The target was the bacterial large ribosomal subunit protein bL25.

Target sequence: MERPVLVVETREGLKKGNARKLRARGLIPAVFYGPRSKTLPLVLDPKELSRTLQTEAGANVLIDLDIRNADELGRKVVMVKDIQIHPLQRVILHADFYEVSLDEMVNVEIPIHLIGKSEGVKAGGILEQVRRVIEIQCLPADIPKFIEVDVTALKIGDSIHVESIQIEKAKILAETNFTIATVVPPAAEEKKVVEEEVAEVAAEGEVKEEPKEKEKKEKKEEEK

Starting minibinder sequence: MSKEEKMRIIRRFLRRLRRKLRGNEEYVRFLRRSTRILRPYIDMGDDEGLEEEADDIIDFLRYIGLRREARELKRIMRRIQ

Predicted structure:
């Protein structure tokens, strides 16, 4: 499938005053930037952007950006770097496009898909995916849609870590050998209560600490 | 005012808003992205574009009932021009 084309205009191509009415005209502002191009404010139709993002590969799609009202820019190959969406209205407010050179490496986040039926799950365990995406460095042409990780051999108590993942033509950008997936024991009814408490504490920044931190509790004499 | 000073003032204001709204992850995420969206306009020296993008944030603040904060951001944008 060829790269989708997204037609945009420079903001300078609009008369002053008209830029402030972009939303009334169904348009949104955007910015194009990159290592070989100067930053350029743009205007585009958010419906066209949404269509582009849905048809090929989600967030990592390569787009031919056709910049109108620019004498010599022509088409640029870009990725969508960021999208601002209004949290309540769910409309796109702004988009960032990052210039991509097809012969230079880029850093991208790729979804991890677990495949196979774990032996631990067959034995009554629960498969838990700890990481859902992984950052890799590769050429734009080599960006995979996802990375498959086979969990068939995992037994209860086993885990798969990032070092076990091999990917062609890409480098995994991991600072630590973190866990991708694990199979936990079937005694989850009692652990469910504990896990819910831990998840709430983790969301609040790990207020509850392990016994090794008893010095903290004794010092503060807080309890009660 | 230097570009770094403008960015520092905006970043401080938006961080304070994120702390005020920390019970709503979508609002926090929106404000965090807003900081990233404003930076290119500061780097380009595009004061008109910066003000227009700040207006989106101001409208959002008004939409969720934070009118005082919306006026404060408007005042900040006039000051840093």
């Amino acid at each position: 499938m060829e790269r989708p084309v997204l037609v945009v205009e420079t903001r300078e191509g609009l008369k002053k005053g008209n830029a402030r009415k972009l939303r009334a005209r169904g348009l949104i502002p955007a910015v194009f930037y990159g290592p070989r191009s100067k930053t350029l404010p743009l205007v585009l139709d958010p419906k066209e952007l949404s269509r582009t993002l849905q048809t090929e590969a989600g967030a990592n799609v390569l787009i031919d950006l056709d910049i109108r009202n620019a004498d010599e820019l022509g088409r640029k190959v870009v990725m969508v770097k960021d999208i601002q969406i209004h949290p309540l209205q769910r409309v796109i407010l702004h988009a960032d496009f990052y210039e991509v050179s097809l012969d230079e490496m880029v850093n991208v986040e790729i979804p991890i898909h677990l495949i196979g039926k774990s032996e631990g799950v067959k034995a009554g365990g629960i498969l838990e995916q700890v990481r859902r995406v992984i950052e890799i460095q590769c050429l734009p042409a080599d960006i995979p849609k996802f990375i498959e990780v086979d969990v068939t051999a995992l037994k209860i108590g086993d885990s798969i870590h990032v070092e076990s993942i091999q990917i062609e033509k890409a480098k995994i950008l991991a600072e630590t050998n973190f866990t991708i997936a694990t199979v936990v024991p079937p005694a989850a009814e009692e652990k469910k209560v504990v896990e819910e408490e831990v998840a709430e504490v983790a969301a609040e920044g790990e207020v509850k600490e392990e016994p090794k931190e008893k010095e903290k509790k004794e010092k503060k004499e807080e309890e009660k | 005012m230097s570009k770094e000073e403008k960015m520092r003032i905006i970043r401080r204001f938006l961080r304070r808003l994120r702390r005020k709204l920390r019970g709503n992850e979508e609002y926090v995420r929106f404000l965090r992205r807003s900081t990233r969206i404003l930076r290119p306009y500061i780097d380009m020296g595009d004061d008109e574009g910066l003000e227009e993008e700040a207006d989106d944030i101001i409208d959002f603040l008004r939409y969720i009932g934070l009118r005082r904060e919306a006026r404060e951001l408007k005042r900040i944008m006039r000051r840093i021009q």

All structures and binding outcomes described here were computed predictions rather than measurements.

The Arg33→Lys + Ser34→Arg design's affinity for the target was estimated to be far lower than that of the starting binder. In binder helix 2, Arg33 had formed a salt bridge with target Asp82, and Ser34 a hydrogen bond with target Gln84. Lysine kept the charge but has a shorter reach, and arginine may have been too bulky for the serine's place. The new binder could not be placed reliably, so neither explanation could be checked, and the starting sequence remained the working design.

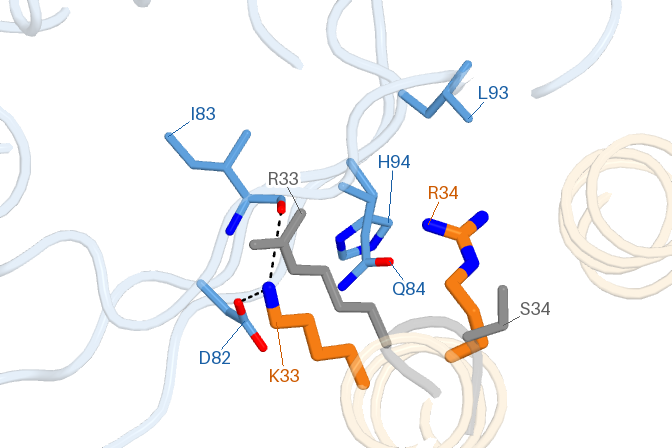
Arg33→Lys + Ser34→Arg near target Asp82 and Gln84, with old side chains in gray, new ones in orange and target residues in blue. Each close-up shows one of several predicted models, with close polar atoms joined by dashes; a bond that most other predictions lack is treated as absent in the text.

With Phe30→His + Phe60→Leu, the predicted interaction was severely undermined. Binder Phe30, in helix 2, had lain against target residues Gln84 to Pro87 and Leu93, while Phe60 met target Pro87 from helix 3. No dependable binding arrangement emerged, and the pair was discarded. A smaller, more polar histidine plausibly covered this surface poorly, although its effect was not separated from that of the leucine.

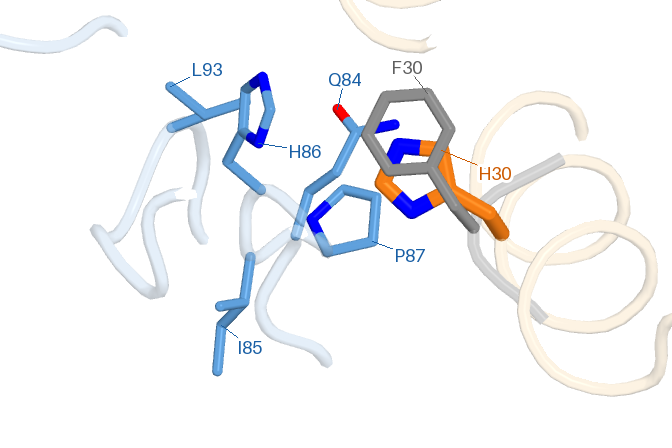
Phe30→His beside target Gln84, Ile85, His86, Pro87 and Leu93.

All told, the Arg36→Tyr + Glu53→Met design was predicted to bind about as well as the working design, and was not kept. Tyrosine gave up the helix 2 salt bridge to target Asp82 and found no lasting contact. Methionine, in helix 3, rested against target Pro29 and His94 as the glutamate had. Neither original charge appeared essential in this setting.

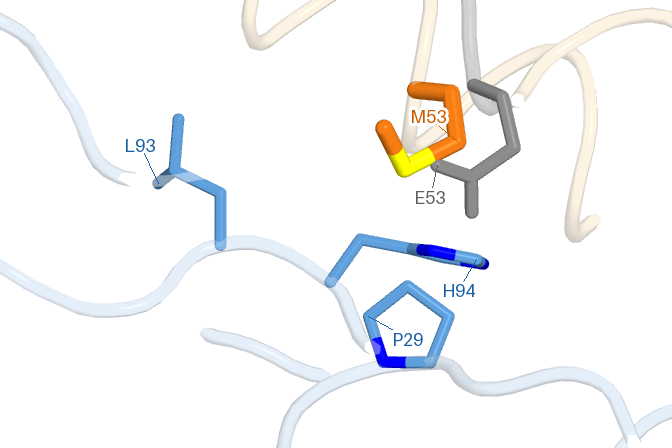
Glu53→Met near target Pro29, Leu93 and His94.

Benchmarked against the working design, Glu48→Asp + Glu52→Met ranked higher for predicted binding. In binder helix 3, Glu48 had only grazed the target, whereas the shorter aspartate lay along target Lys16 to Ala19 and hydrogen-bonded to the backbone of Gly17 and Asn18. Position 52 traded a salt bridge with target Arg11 for packing against Ala19, Leu22 and Pro29. A carboxylate suits the exposed backbone amides at the start of a helix, and methionine suits a nonpolar patch, so either change could have contributed. Both were carried forward.

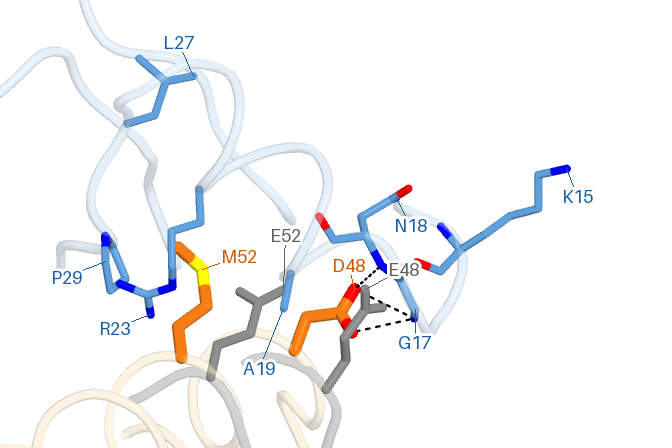
Glu48→Asp + Glu52→Met near target Gly17, Asn18, Ala19 and Pro29, with the old binder overlaid on the new pose.

Grafting Asp47→Glu + Glu51→Arg onto the working design left its modelled grip on the target essentially unchanged. Binder Asp47 had formed a salt bridge with target Lys16, and binder Glu51 had touched target Ala19. Neither replacement held a steady contact, which suggested that these interactions contributed little. The changes were not adopted.

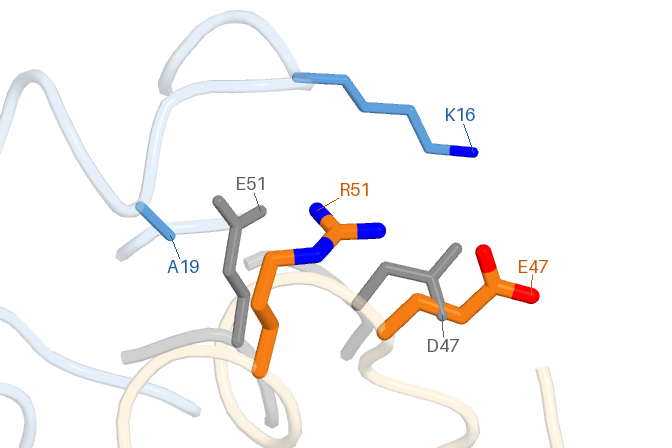
Asp47→Glu + Glu51→Arg near target Lys16 and Ala19.

The next design carried Arg15→Glu + Phe30→Ser. It greatly impaired predicted binding and was rejected. Binder Arg15, in helix 1, had made no lasting target contact, whereas serine removed the ring that had covered target Gln84, Ile85, Pro87 and Leu93. As with the earlier Phe30 replacement, no reliable complex was obtained. This pointed to the ring as an anchor, though an indirect effect of the charge reversal could not be excluded.

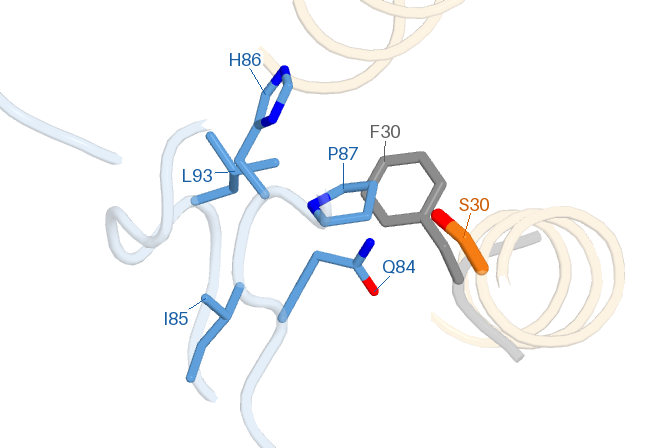
Phe30→Ser beside target Gln84 to Pro87 and Leu93.

For Arg11→Tyr + Ser34→Leu, affinity was estimated to be lower than that of the working design, which was retained. Binder position 11, in helix 1, had no steady target contact with either side chain. Leucine at position 34 lost the hydrogen bond to target Gln84 and only brushed that residue, and new contacts elsewhere along helix 2 did not compensate. Together with the earlier arginine replacement, this suggested a preference for a small polar residue at position 34.

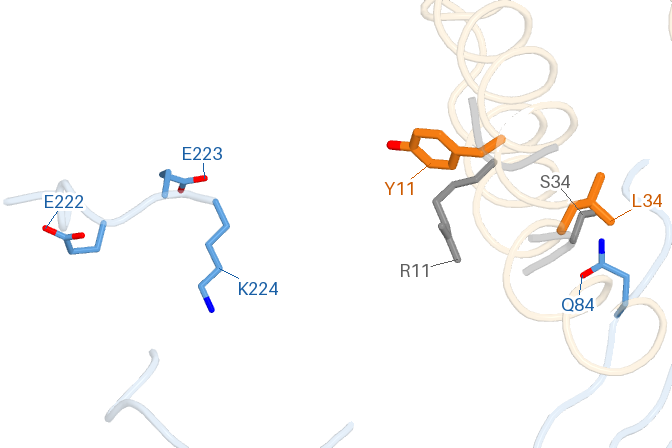
Arg11→Tyr + Ser34→Leu with target Gln84, Glu222, Glu223 and Lys224.

Due to Tyr27→Ile + Asp56→Leu, the modelled interaction was weakened. Binder Tyr27 had reached from helix 2 to target Pro87 and Leu88, contacts that isoleucine did not maintain. Leucine, in helix 3, kept the aspartate's contact with target Leu93 and added Pro29. Reduced coverage of the target loop may have outweighed the added packing, but neither change was tested alone. Both were dropped.

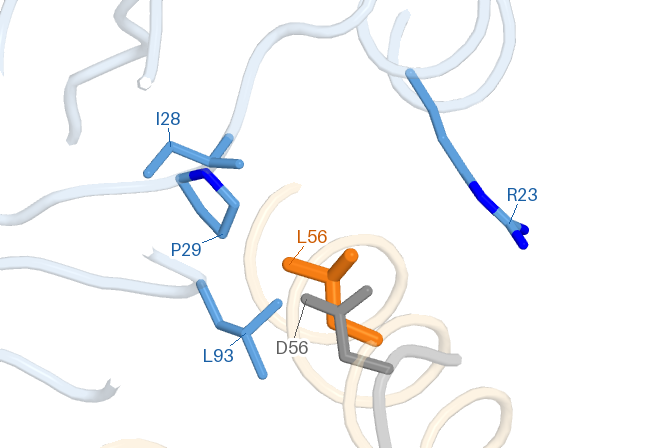
Asp56→Leu near target Arg23, Ile28, Pro29 and Leu93.

Overall, the Pro40→Met + Asp56→Asn design was predicted to bind the target more strongly. Binder Asn56 stayed against target Leu93 and gained hydrogen bonds to its backbone and to target Arg23; unlike a carboxylate, an amide can both donate and accept such bonds. Binder Met40 touched target Val31 as proline had, but may have allowed a more regular helix 2, which gained polar contacts with target Arg11, Ile83 and Asp96. Some contacts were lost, including those of binder Glu53 with target Pro29 and His94. The two contributions were not separated, and both changes entered the working design.

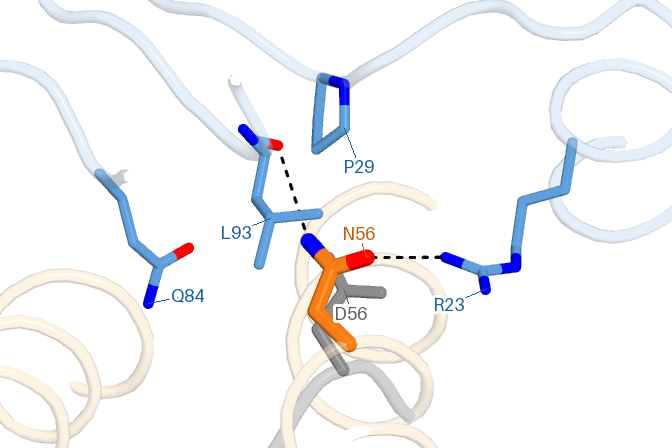
Asp56→Asn near target Arg23, Pro29, Gln84 and Leu93.

Compared with this working design, Asp46→Glu + Asp55→Ile ranked about equally for predicted binding and was not kept. Glutamate, in the loop between binder helices 2 and 3, preserved the salt bridge to target Arg11 and also reached Pro41. Isoleucine lost a salt bridge to target Arg23 but still lay against it, suggesting that the charge at position 55 was dispensable.

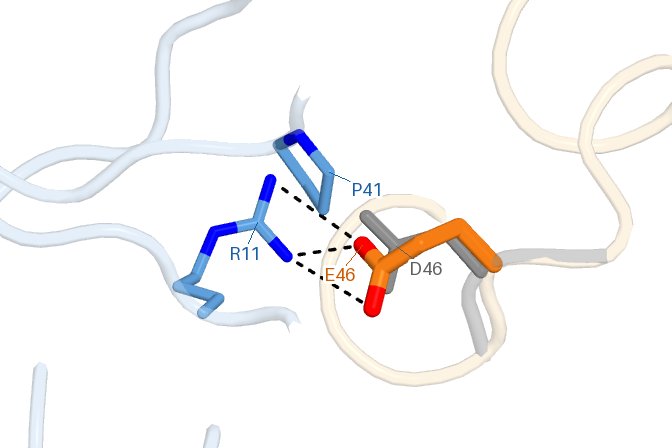
Asp46→Glu beside target Arg11 and Pro41.

Introducing Glu26→Asp + Asp48→Ile left the binder's predicted hold on the target much as it was. The shorter acid at position 26, in helix 2, lost the salt bridge to target Arg90. Isoleucine gave up the hydrogen bonds to the backbone of target Gly17 and Asn18, and instead lay against Leu14, Lys15, Lys16 and Ala19. New packing may have offset the lost polar contacts. Neither change was retained.

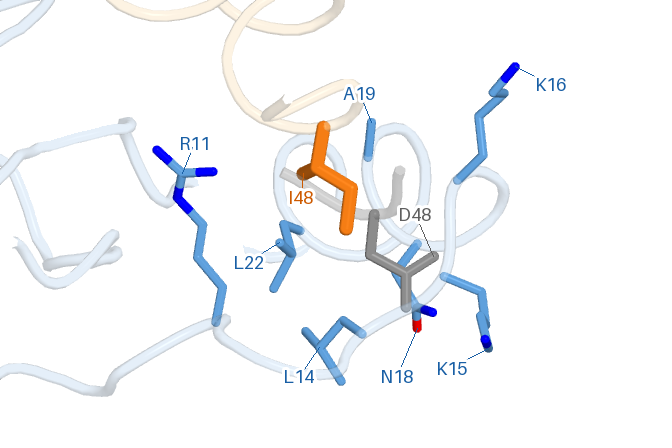
Asp48→Ile near target Leu14, Lys15, Lys16, Asn18 and Ala19.

Another design combined Glu26→Pro + Met52→Tyr. It did not appreciably alter predicted binding and was set aside. Proline removed the salt bridge to target Arg90. Tyrosine covered the same target patch as methionine, comprising Ala19, Leu22, Arg23, Ile28 and Pro29, and added a hydrogen bond to the backbone of target Leu27. The patch thus appeared to accept an aromatic ring as well as a flexible nonpolar chain.

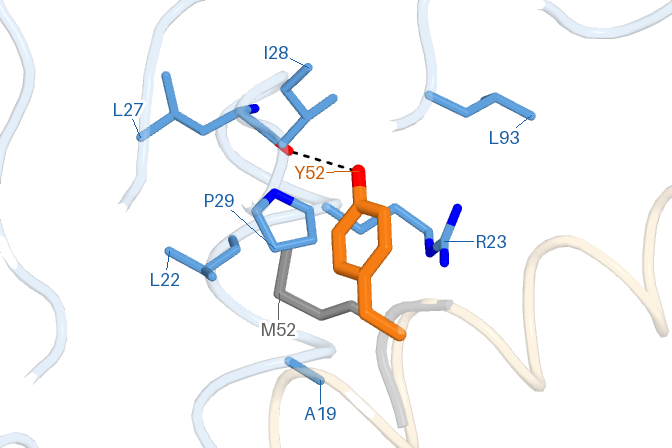
Met52→Tyr among target Ala19, Leu22, Arg23, Leu27, Ile28 and Pro29.

The affinity of the Tyr27→Glu + Asn56→Ile design was estimated to be close to that of the working design, which stayed in place. Glutamate kept contact with target Pro87 but not Leu88. Isoleucine lost the asparagine's hydrogen bonds while packing against target Pro29 and Leu93, so those bonds did not seem indispensable. Leucine had made the same contacts in a design that fared worse, and packing at position 56 therefore did not explain the difference.

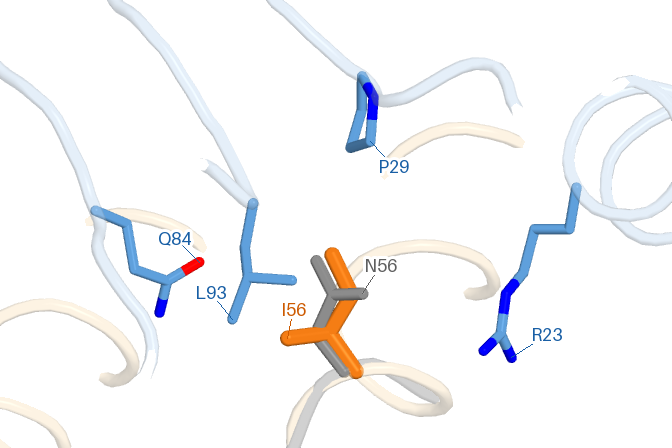
Asn56→Ile near target Arg23, Pro29, Gln84 and Leu93.

With Asp48→Glu + Tyr63→Arg, the computed interaction was largely undisturbed. The longer acid hydrogen-bonded to the backbone of target Ala19 instead of Gly17 and Asn18, plausibly serving a similar role. Arginine, in helix 3, kept the tyrosine's contact with target Gln89 but lost His86 and Leu88, while binder Asp59 exchanged its salt bridge with target Arg23 for a hydrogen bond to His86. The pair was not carried forward.

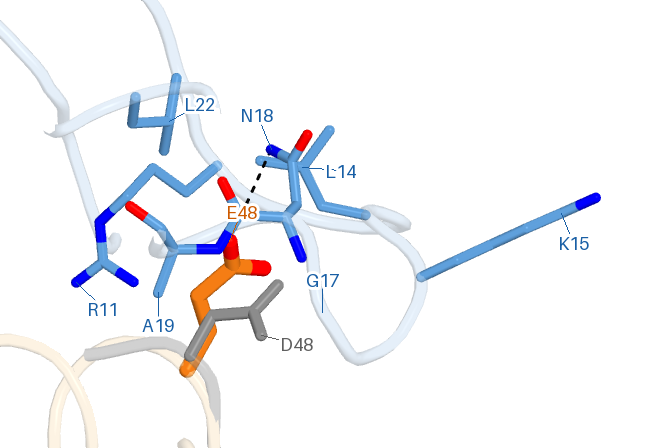
Asp48→Glu beside target Gly17, Asn18 and Ala19.

On balance, the Tyr27→Val + Asp59→Trp design was expected to bind much like the working design, and was not adopted. Valine lost contact with target Pro87 and Leu88. Tryptophan, in helix 3, replaced the salt bridge to target Arg23 with packing against His86, Gln89, Val91 and Leu93. Either the large ring compensated along the same target loop, or binder Tyr27 mattered little in this background.

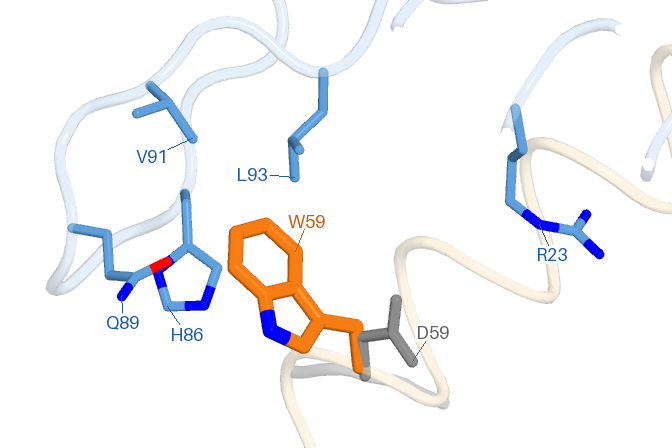
Asp59→Trp near target Arg23, His86, Gln89, Val91 and Leu93.

Set against the working design, Glu26→Ala + Tyr63→Ile ranked about level for predicted binding and was not kept. Alanine, like aspartate and proline before it, removed the salt bridge to target Arg90 without evident cost. Isoleucine touched only target Gln89, again suggesting that binder Tyr63 did not need to reach target His86 and Leu88.

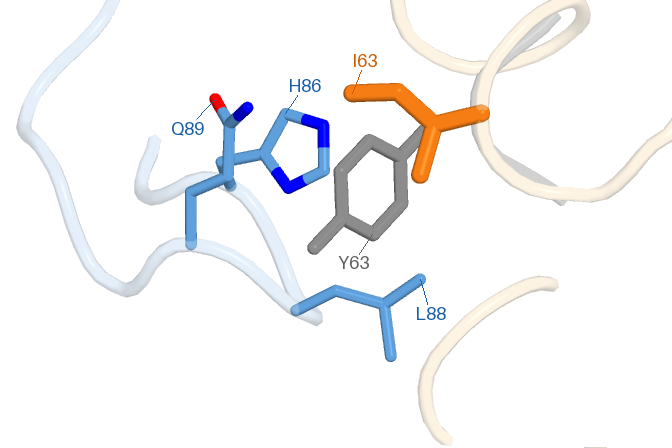
Tyr63→Ile beside target His86, Leu88 and Gln89.

Adding Glu51→Val + Phe60→Val to the working design left its modelled grip about the same. Both helix 3 valines preserved the earlier contacts, position 51 with target Ala19 and position 60 with target His86 and Pro87, and binder Ile64 gained contact with target Leu88. Tolerance of a smaller residue at position 60 suggested that the earlier Phe30→His + Phe60→Leu result arose mainly at position 30. The valines were not retained.

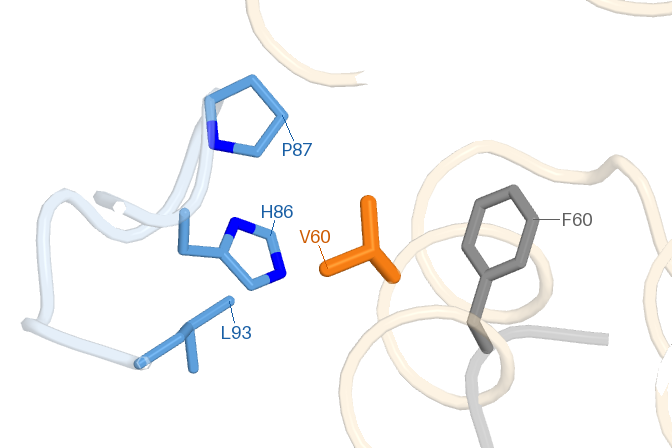
Phe60→Val near target His86, Pro87 and Leu93.

The best design overall carried Pro40→Met + Glu48→Asp + Glu52→Met + Asp56→Asn. It ranked far above the starting binder for predicted binding, and its interface was modelled with confidence.

Final sequence: MSKEEKMRIIRRFLRRLRRKLRGNEEYVRFLRRSTRILRMYIDMGDDDGLEMEADNIIDFLRYIGLRREARELKRIMRRIQ

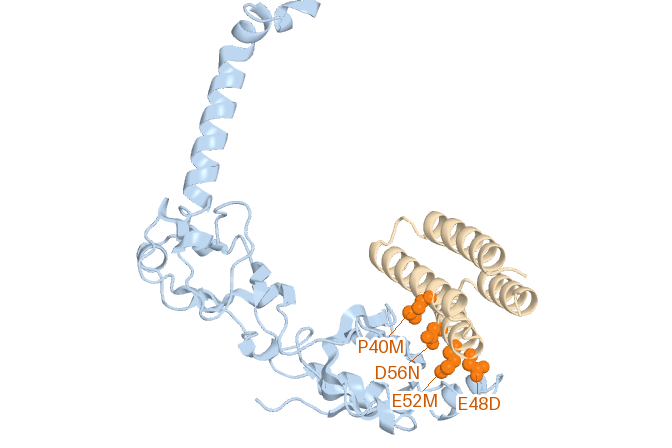
The final complex, with the target in pale blue, the binder in pale orange and side chains that differ from the start as orange spheres.

Taken together, the predictions favored a binder that engaged two target regions through helices 2 and 3. Along target Asp82 to Leu93, they favored an aromatic Phe30, a small hydrogen-bonding Ser34 and, less certainly, Arg33 opposite target Asp82. Along target Lys16 to Pro29, they favored a large, mostly nonpolar residue at binder position 52, methionine or tyrosine, with position 48 either bonding to the target backbone or packing beside it. Methionine at position 40 and a neutral asparagine at 56 were favored as a pair, although isoleucine at 56 was also tolerated. Binder positions 26, 36, 46, 47, 51, 53, 55, 59, 60 and 63 accepted the replacements tried, and position 27 gave mixed results. Because all changes came in pairs, these assignments remained inferences. The clearest things to avoid, according to the predictions, were a smaller polar residue at position 30 and a bulky one at position 34.